Interviewer: The target is a phasin domain-containing protein from Methylosinus sp. R-45379.

Target sequence: MDFLRSVPGAPTQFYFGLYRGTLDLAARRLQAQAEYVKKLSEIDQPGDAMAAHSAFARETIESWFEEGRRLFNESRAFVTPSK

Starting minibinder: SNLIDKFIKAYEKFLKGEGKDSDESIKFLANIFEALSSIVTELEEKAEESGDEILTKILSSTLAIDAIDFIMLVKILKFLKKIKKKIKKKNN

Designer: Every structure and outcome here comes from computational prediction, not from an assay.

Interviewer: What is the net effect on binding of D66->V, in the binder's third helix?

Designer: A predicted gain, so this becomes the working design. Both side chains rest against target Q33. Valine probably suits the spot because it keeps that contact without holding a charge against the target, where water has less access.

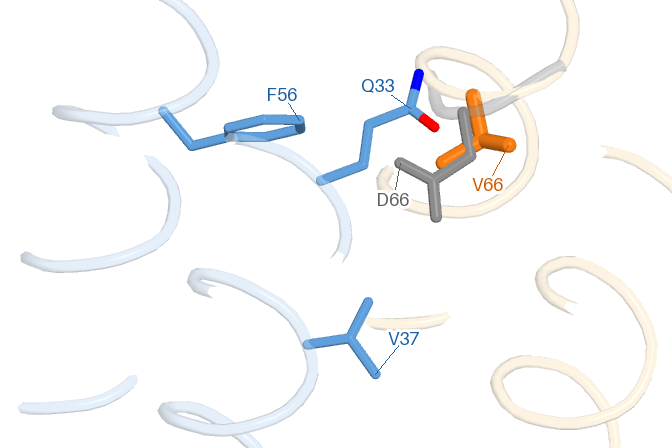
D66->V near target Q33, V37 and F56, with the old side chain gray, the new one orange and target residues blue. Throughout, dashed lines are the polar contacts of just the one model drawn; the text goes by what most predictions agree on, which may be fewer bonds.

Interviewer: If we introduce L59->H in the same helix, should we expect improvement?

Designer: Yes, improvement is expected, and the change stays. Leucine only grazes target L40, whereas histidine lies against it, and binder T62 now meets L40 too. The flat ring may fit that hydrophobic surface more closely.

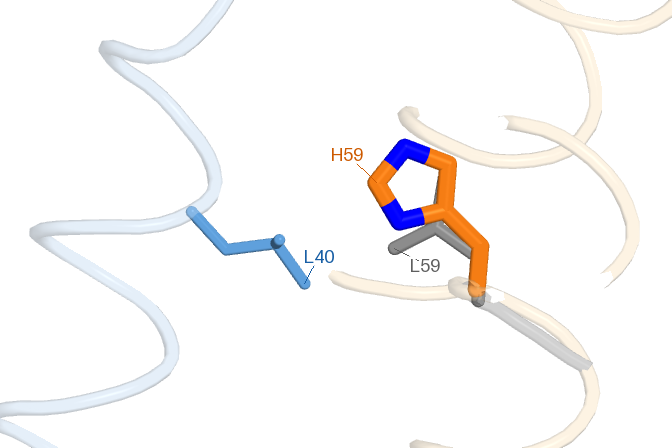
L59->H beside target L40.

Interviewer: Would S22->K, in the second helix, give me a better binder?

Designer: No, a worse one by prediction. Serine brushes target Y15 and Y19, and lysine leans on Y19. However, binder K20 loses its backbone hydrogen bond to Y19, while F7 and F14 lose target A34 and A26. The longer chain may displace its neighbours.

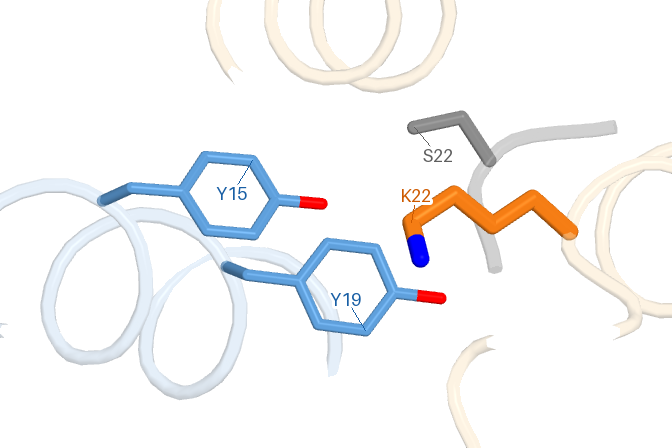
S22->K with target Y15 and Y19.

Interviewer: Does binding rise after S25->N, further along that helix?

Designer: No, computed binding stays flat, so serine remains. Both small polar side chains hydrogen-bond to target Y19, apparently doing the same job.

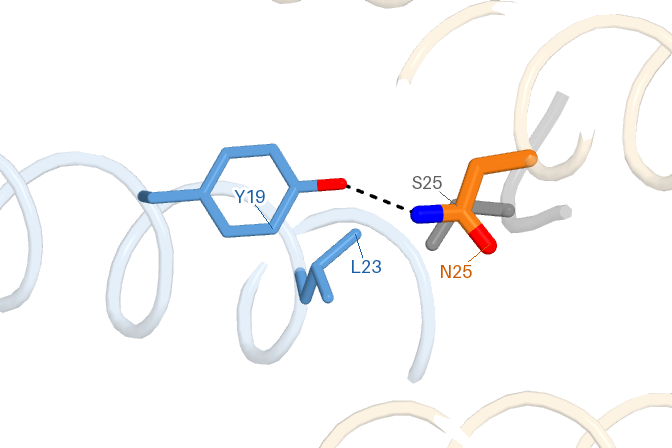
S25->N with target Y19 and L23.

Interviewer: Is pairing K20->F, in the first loop, with L73->W, in the third helix, harmful or helpful?

Designer: Harmful, in the model. Phenylalanine trades a backbone hydrogen bond to target Y19 for contact with Y15 and Y19. Tryptophan keeps leucine's contacts with target L25 and A26 and reaches T22, R29 and E67, but loses W64. The binder's first helix also shifts its contacts. The added bulk may disturb the fit, though neither change can be blamed alone.

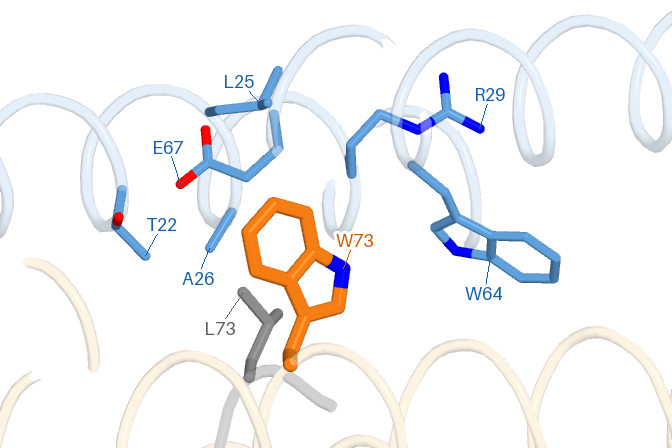
L73->W among target T22, L25, A26, R29, W64 and E67.

Interviewer: Is a mutant with Y11->V, in the first helix, and G19->P, in the following loop, better, worse or the same?

Designer: Predicted to be better, and both changes carry forward. Tyrosine touches target A27, L30 and Q31, hydrogen-bonding to Q31 and the A27 backbone; valine keeps only L30. Proline retains glycine's backbone hydrogen bond to target Y19. The contacts don't explain the gain, although proline might stiffen the loop.

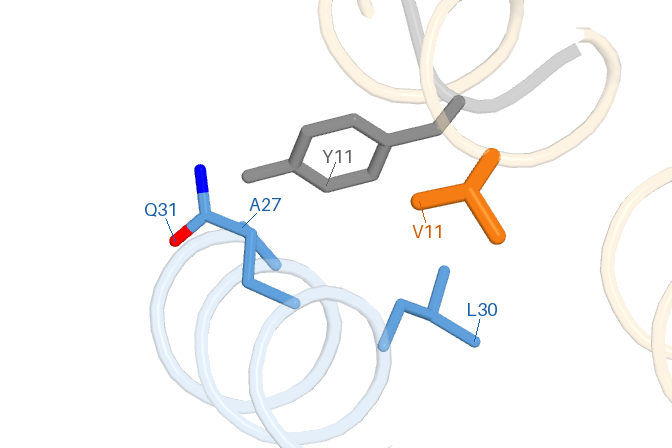
Y11->V with target A27, L30 and Q31.

Interviewer: What is the net effect of K86->S, late in the third helix?

Designer: None is predicted, so lysine stays. Neither residue makes lasting contact with the target.

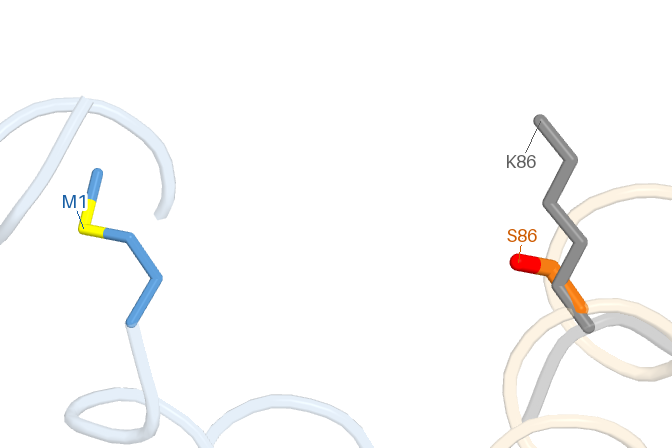
K86->S with target M1.

Interviewer: Should we expect improvement from S61->I with K84->R, both in the third helix?

Designer: No, expect a decline. Isoleucine still touches target H53 but cannot make serine's hydrogen bond to it, and binder I65 loses H53 as well. Arginine lies against target Y15 as lysine does. The missing hydrogen bond is a plausible cause, but the changes aren't separated.

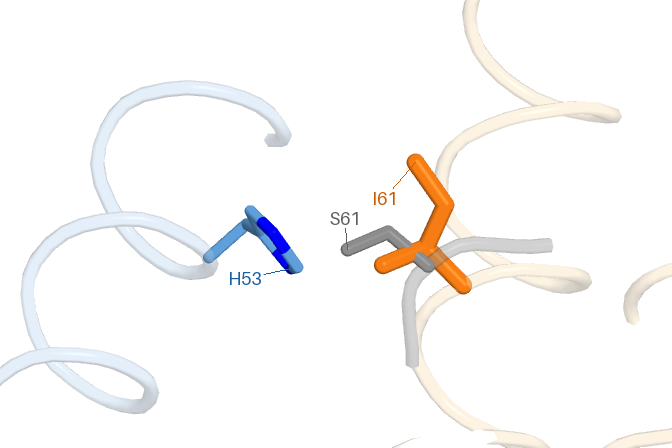
S61->I beside target H53.

Interviewer: Would V11->R with L73->F give me a better binder?

Designer: No, an equivalent one in the model, so neither is kept. Arginine leaves target L30 for A27 and Q31. Phenylalanine adds target T22 and R29 while retaining leucine's contacts, including W64, but binder D69 no longer rests against R29. Gains and losses may cancel.

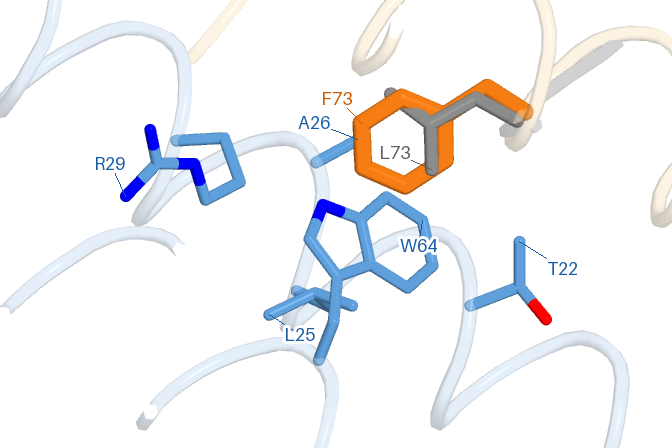
L73->F among target T22, L25, A26, R29 and W64.

Interviewer: Does binding rise after L15->A, in the first helix, with I76->M, in the third?

Designer: No, predicted binding stays level, and we keep the working design. Alanine gives up most of leucine's contact with target A27 and Q31. Flexible methionine keeps target T22 and W64 and extends to L25 and E67, possibly compensating.

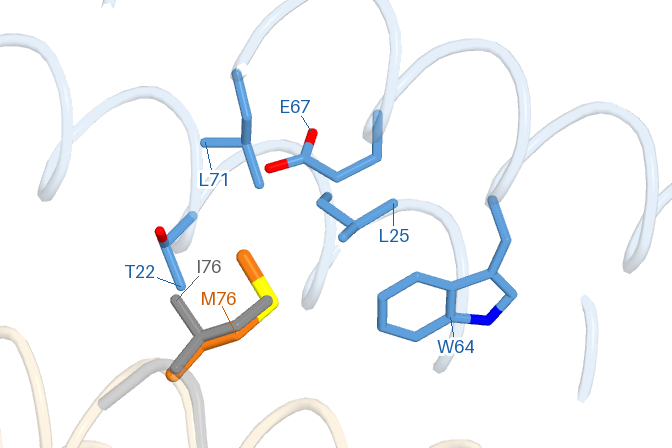
I76->M with target T22, L25, W64, E67 and L71.

Interviewer: Is L80->F, in the third helix, harmful or helpful?

Designer: It is computed to be harmful. Both residues sit against target L18 and Y19, and phenylalanine adds T22. The contacts alone don't explain the loss; a rigid ring may fit less comfortably than leucine.

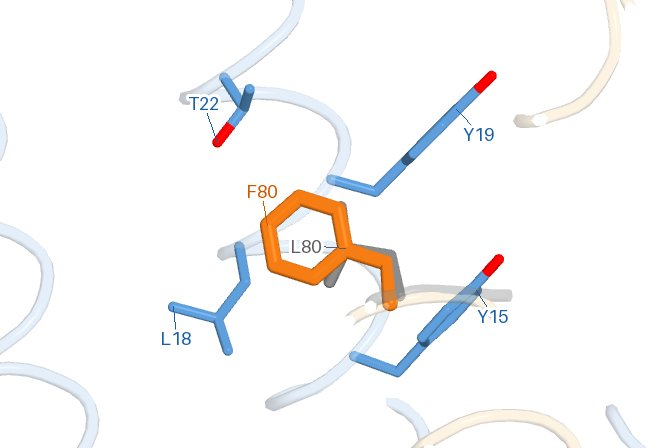
L80->F with target Y15, L18, Y19 and T22.

Interviewer: Is I58->Y, early in that helix, better, worse or the same?

Designer: Worse, by prediction. Isoleucine nestles against target A49, M50 and H53, while tyrosine loses A49. This patch seems to prefer a compact, branched hydrophobic group to a long ring with a polar tip.

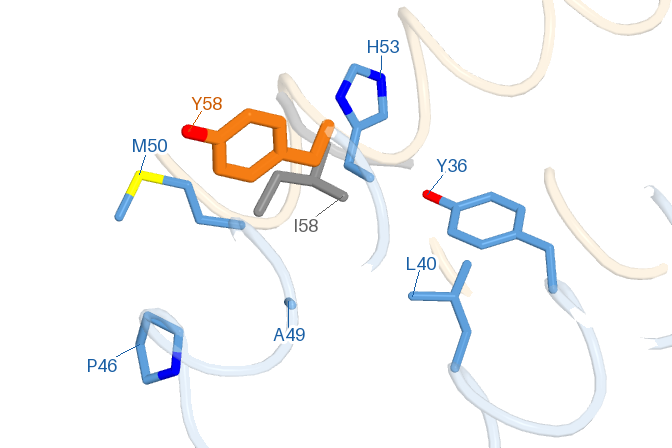
I58->Y with target Y36, L40, P46, A49, M50 and H53.

Interviewer: What is the net effect of K20->N with S22->M?

Designer: A predicted loss. Asparagine, like lysine, only skims the target. Methionine reaches target Y15 and Y19, which serine hardly contacts, but binder D21 loses its backbone hydrogen bond to Y19. As with lysine at 22, a longer side chain accompanies a lost loop bond, suggesting crowding, though K20->N may contribute.

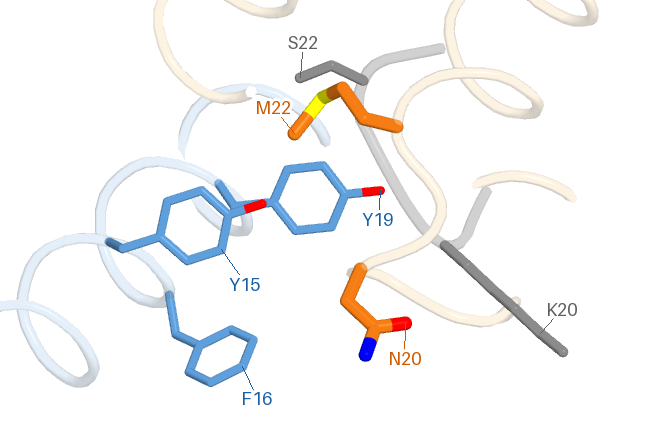
S22->M and K20->N with target Y15, F16 and Y19.

Interviewer: If we introduce I65->K and I87->V in the third helix, should the binder improve?

Designer: No, a decline is expected. Isoleucine 65 spans target H53, F56, A57 and T60; lysine keeps only F56 and A57 and brings charge to a largely nonpolar patch. Valine 87 retains target P11 but swaps Y15 for T12. Lysine is the likelier culprit, though it isn't tested alone.

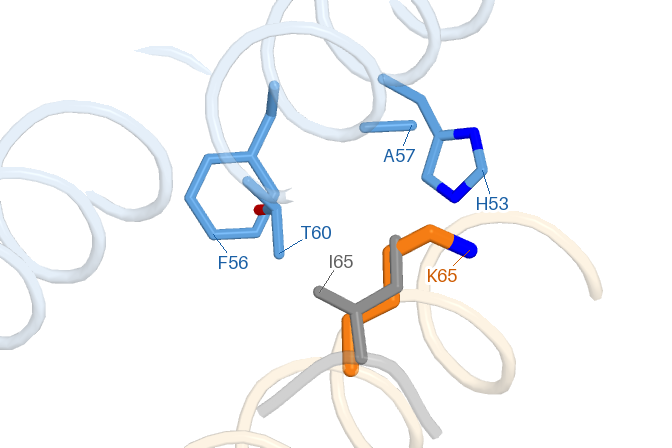
I65->K with target H53, F56, A57 and T60.

Interviewer: Would F7->Y, in the first helix, give me a better binder?

Designer: No, a predicted equivalent, so phenylalanine stays. Tyrosine keeps target A34, loses Q33 and hydrogen-bonds to the L30 backbone. That bond may only repay the cost of taking a hydroxyl out of water.

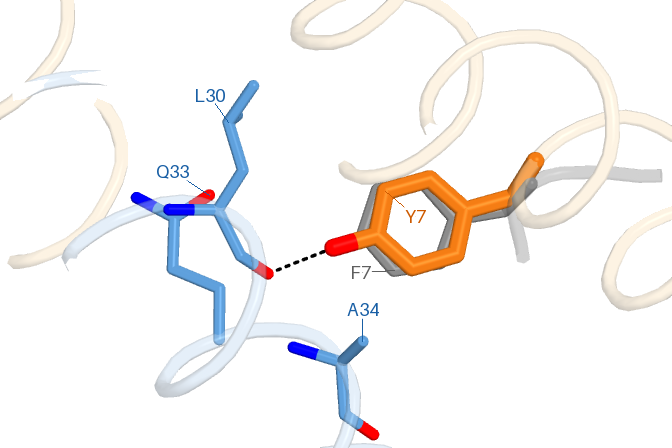
F7->Y with target L30, Q33 and A34.

Interviewer: Does binding rise after L29->F, in the second helix, with I83->T, in the third?

Designer: No, it falls in the model. Phenylalanine keeps target L30 and adds L23 and A26, but binder V11 and L15 lose target L30 and A27. Smaller, polar threonine lets go of target Y15. Either crowding or that lost hydrophobic contact could be responsible.

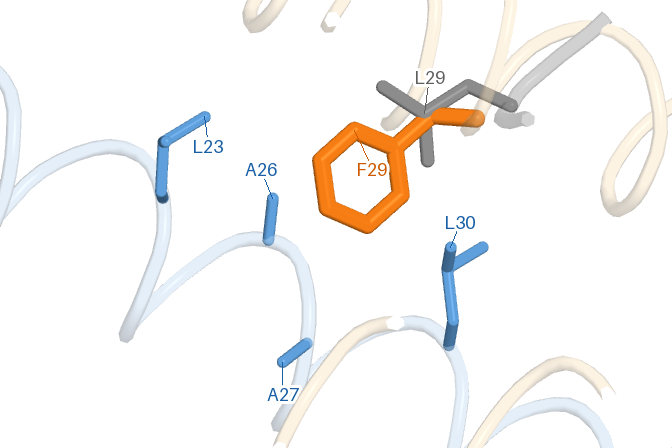
L29->F with target L23, A26, A27 and L30.

Interviewer: Is V66->L with L73->R harmful or helpful?

Designer: Roughly neutral by prediction, and neither is adopted. Leucine keeps target Q33 but loses F56. Arginine abandons target L25 and W64, hydrogen-bonds to S63 and sits near the like-charged R29, whose salt bridge to binder D69 disappears. New contacts elsewhere may offset this, but the explanation is uncertain.

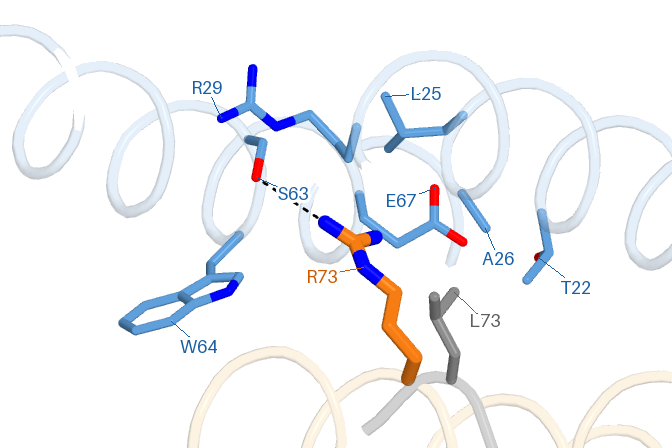
L73->R with target T22, L25, A26, R29, S63, W64 and E67.

Interviewer: Is I32->T, in the second helix, better, worse or the same?

Designer: The same, as computed, so isoleucine stays. It rests on target L30, which threonine scarcely reaches. Other binder residues also cover L30, perhaps making this contact dispensable.

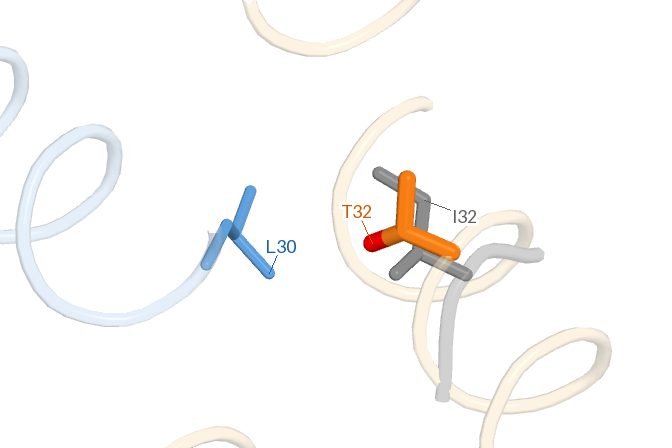
I32->T beside target L30.

Interviewer: Which design comes out best overall?

Designer: The one carrying D66->V, L59->H, Y11->V and G19->P. It is predicted to bind far better than the start, with a confidently modelled interface.

Final sequence: SNLIDKFIKAVEKFLKGEPKDSDESIKFLANIFEALSSIVTELEEKAEESGDEILTKIHSSTLAIVAIDFIMLVKILKFLKKIKKKIKKKNN

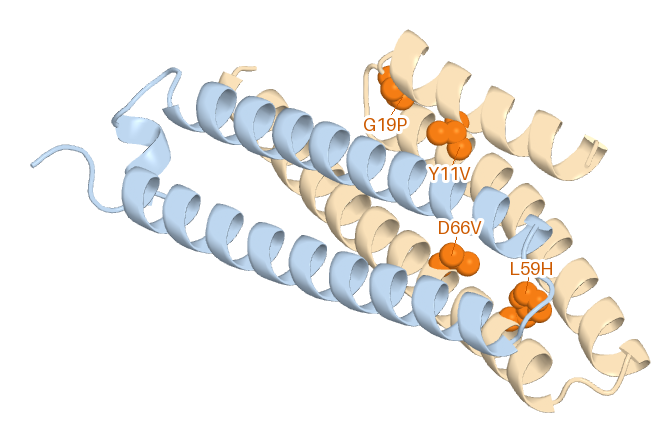
The final complex, with the target pale blue, the binder pale orange and side chains that differ from the start as orange spheres.

Interviewer: What does this target want from a binder?

Designer: The predictions favor a long helix lined with moderately sized hydrophobic side chains. Binder I58 covers target A49 and M50, I65 and V66 meet F56, M72, L73 and I76 gather around W64, and L80 and I83 reach L18 and Y15. From the other helices, V11, F14 and L29 cover target L30. Position 66 favors valine over aspartate, and 59 favors histidine against target L40.

Polar contacts punctuate that surface: binder S61 with target H53, T62 with Y36, D69 with R29, and S25 and the loop backbone with Y19. Position 25 accepts serine or asparagine, and the R29 salt bridge can be lost in an otherwise compensated mutant.

The predictions argue against aromatic rings at 58 and 80 and long side chains at 22. Less certainly, because those changes come in pairs, they discourage charge at 65 and losing the hydroxyl at 61. Touching more of the target does not by itself improve predicted binding.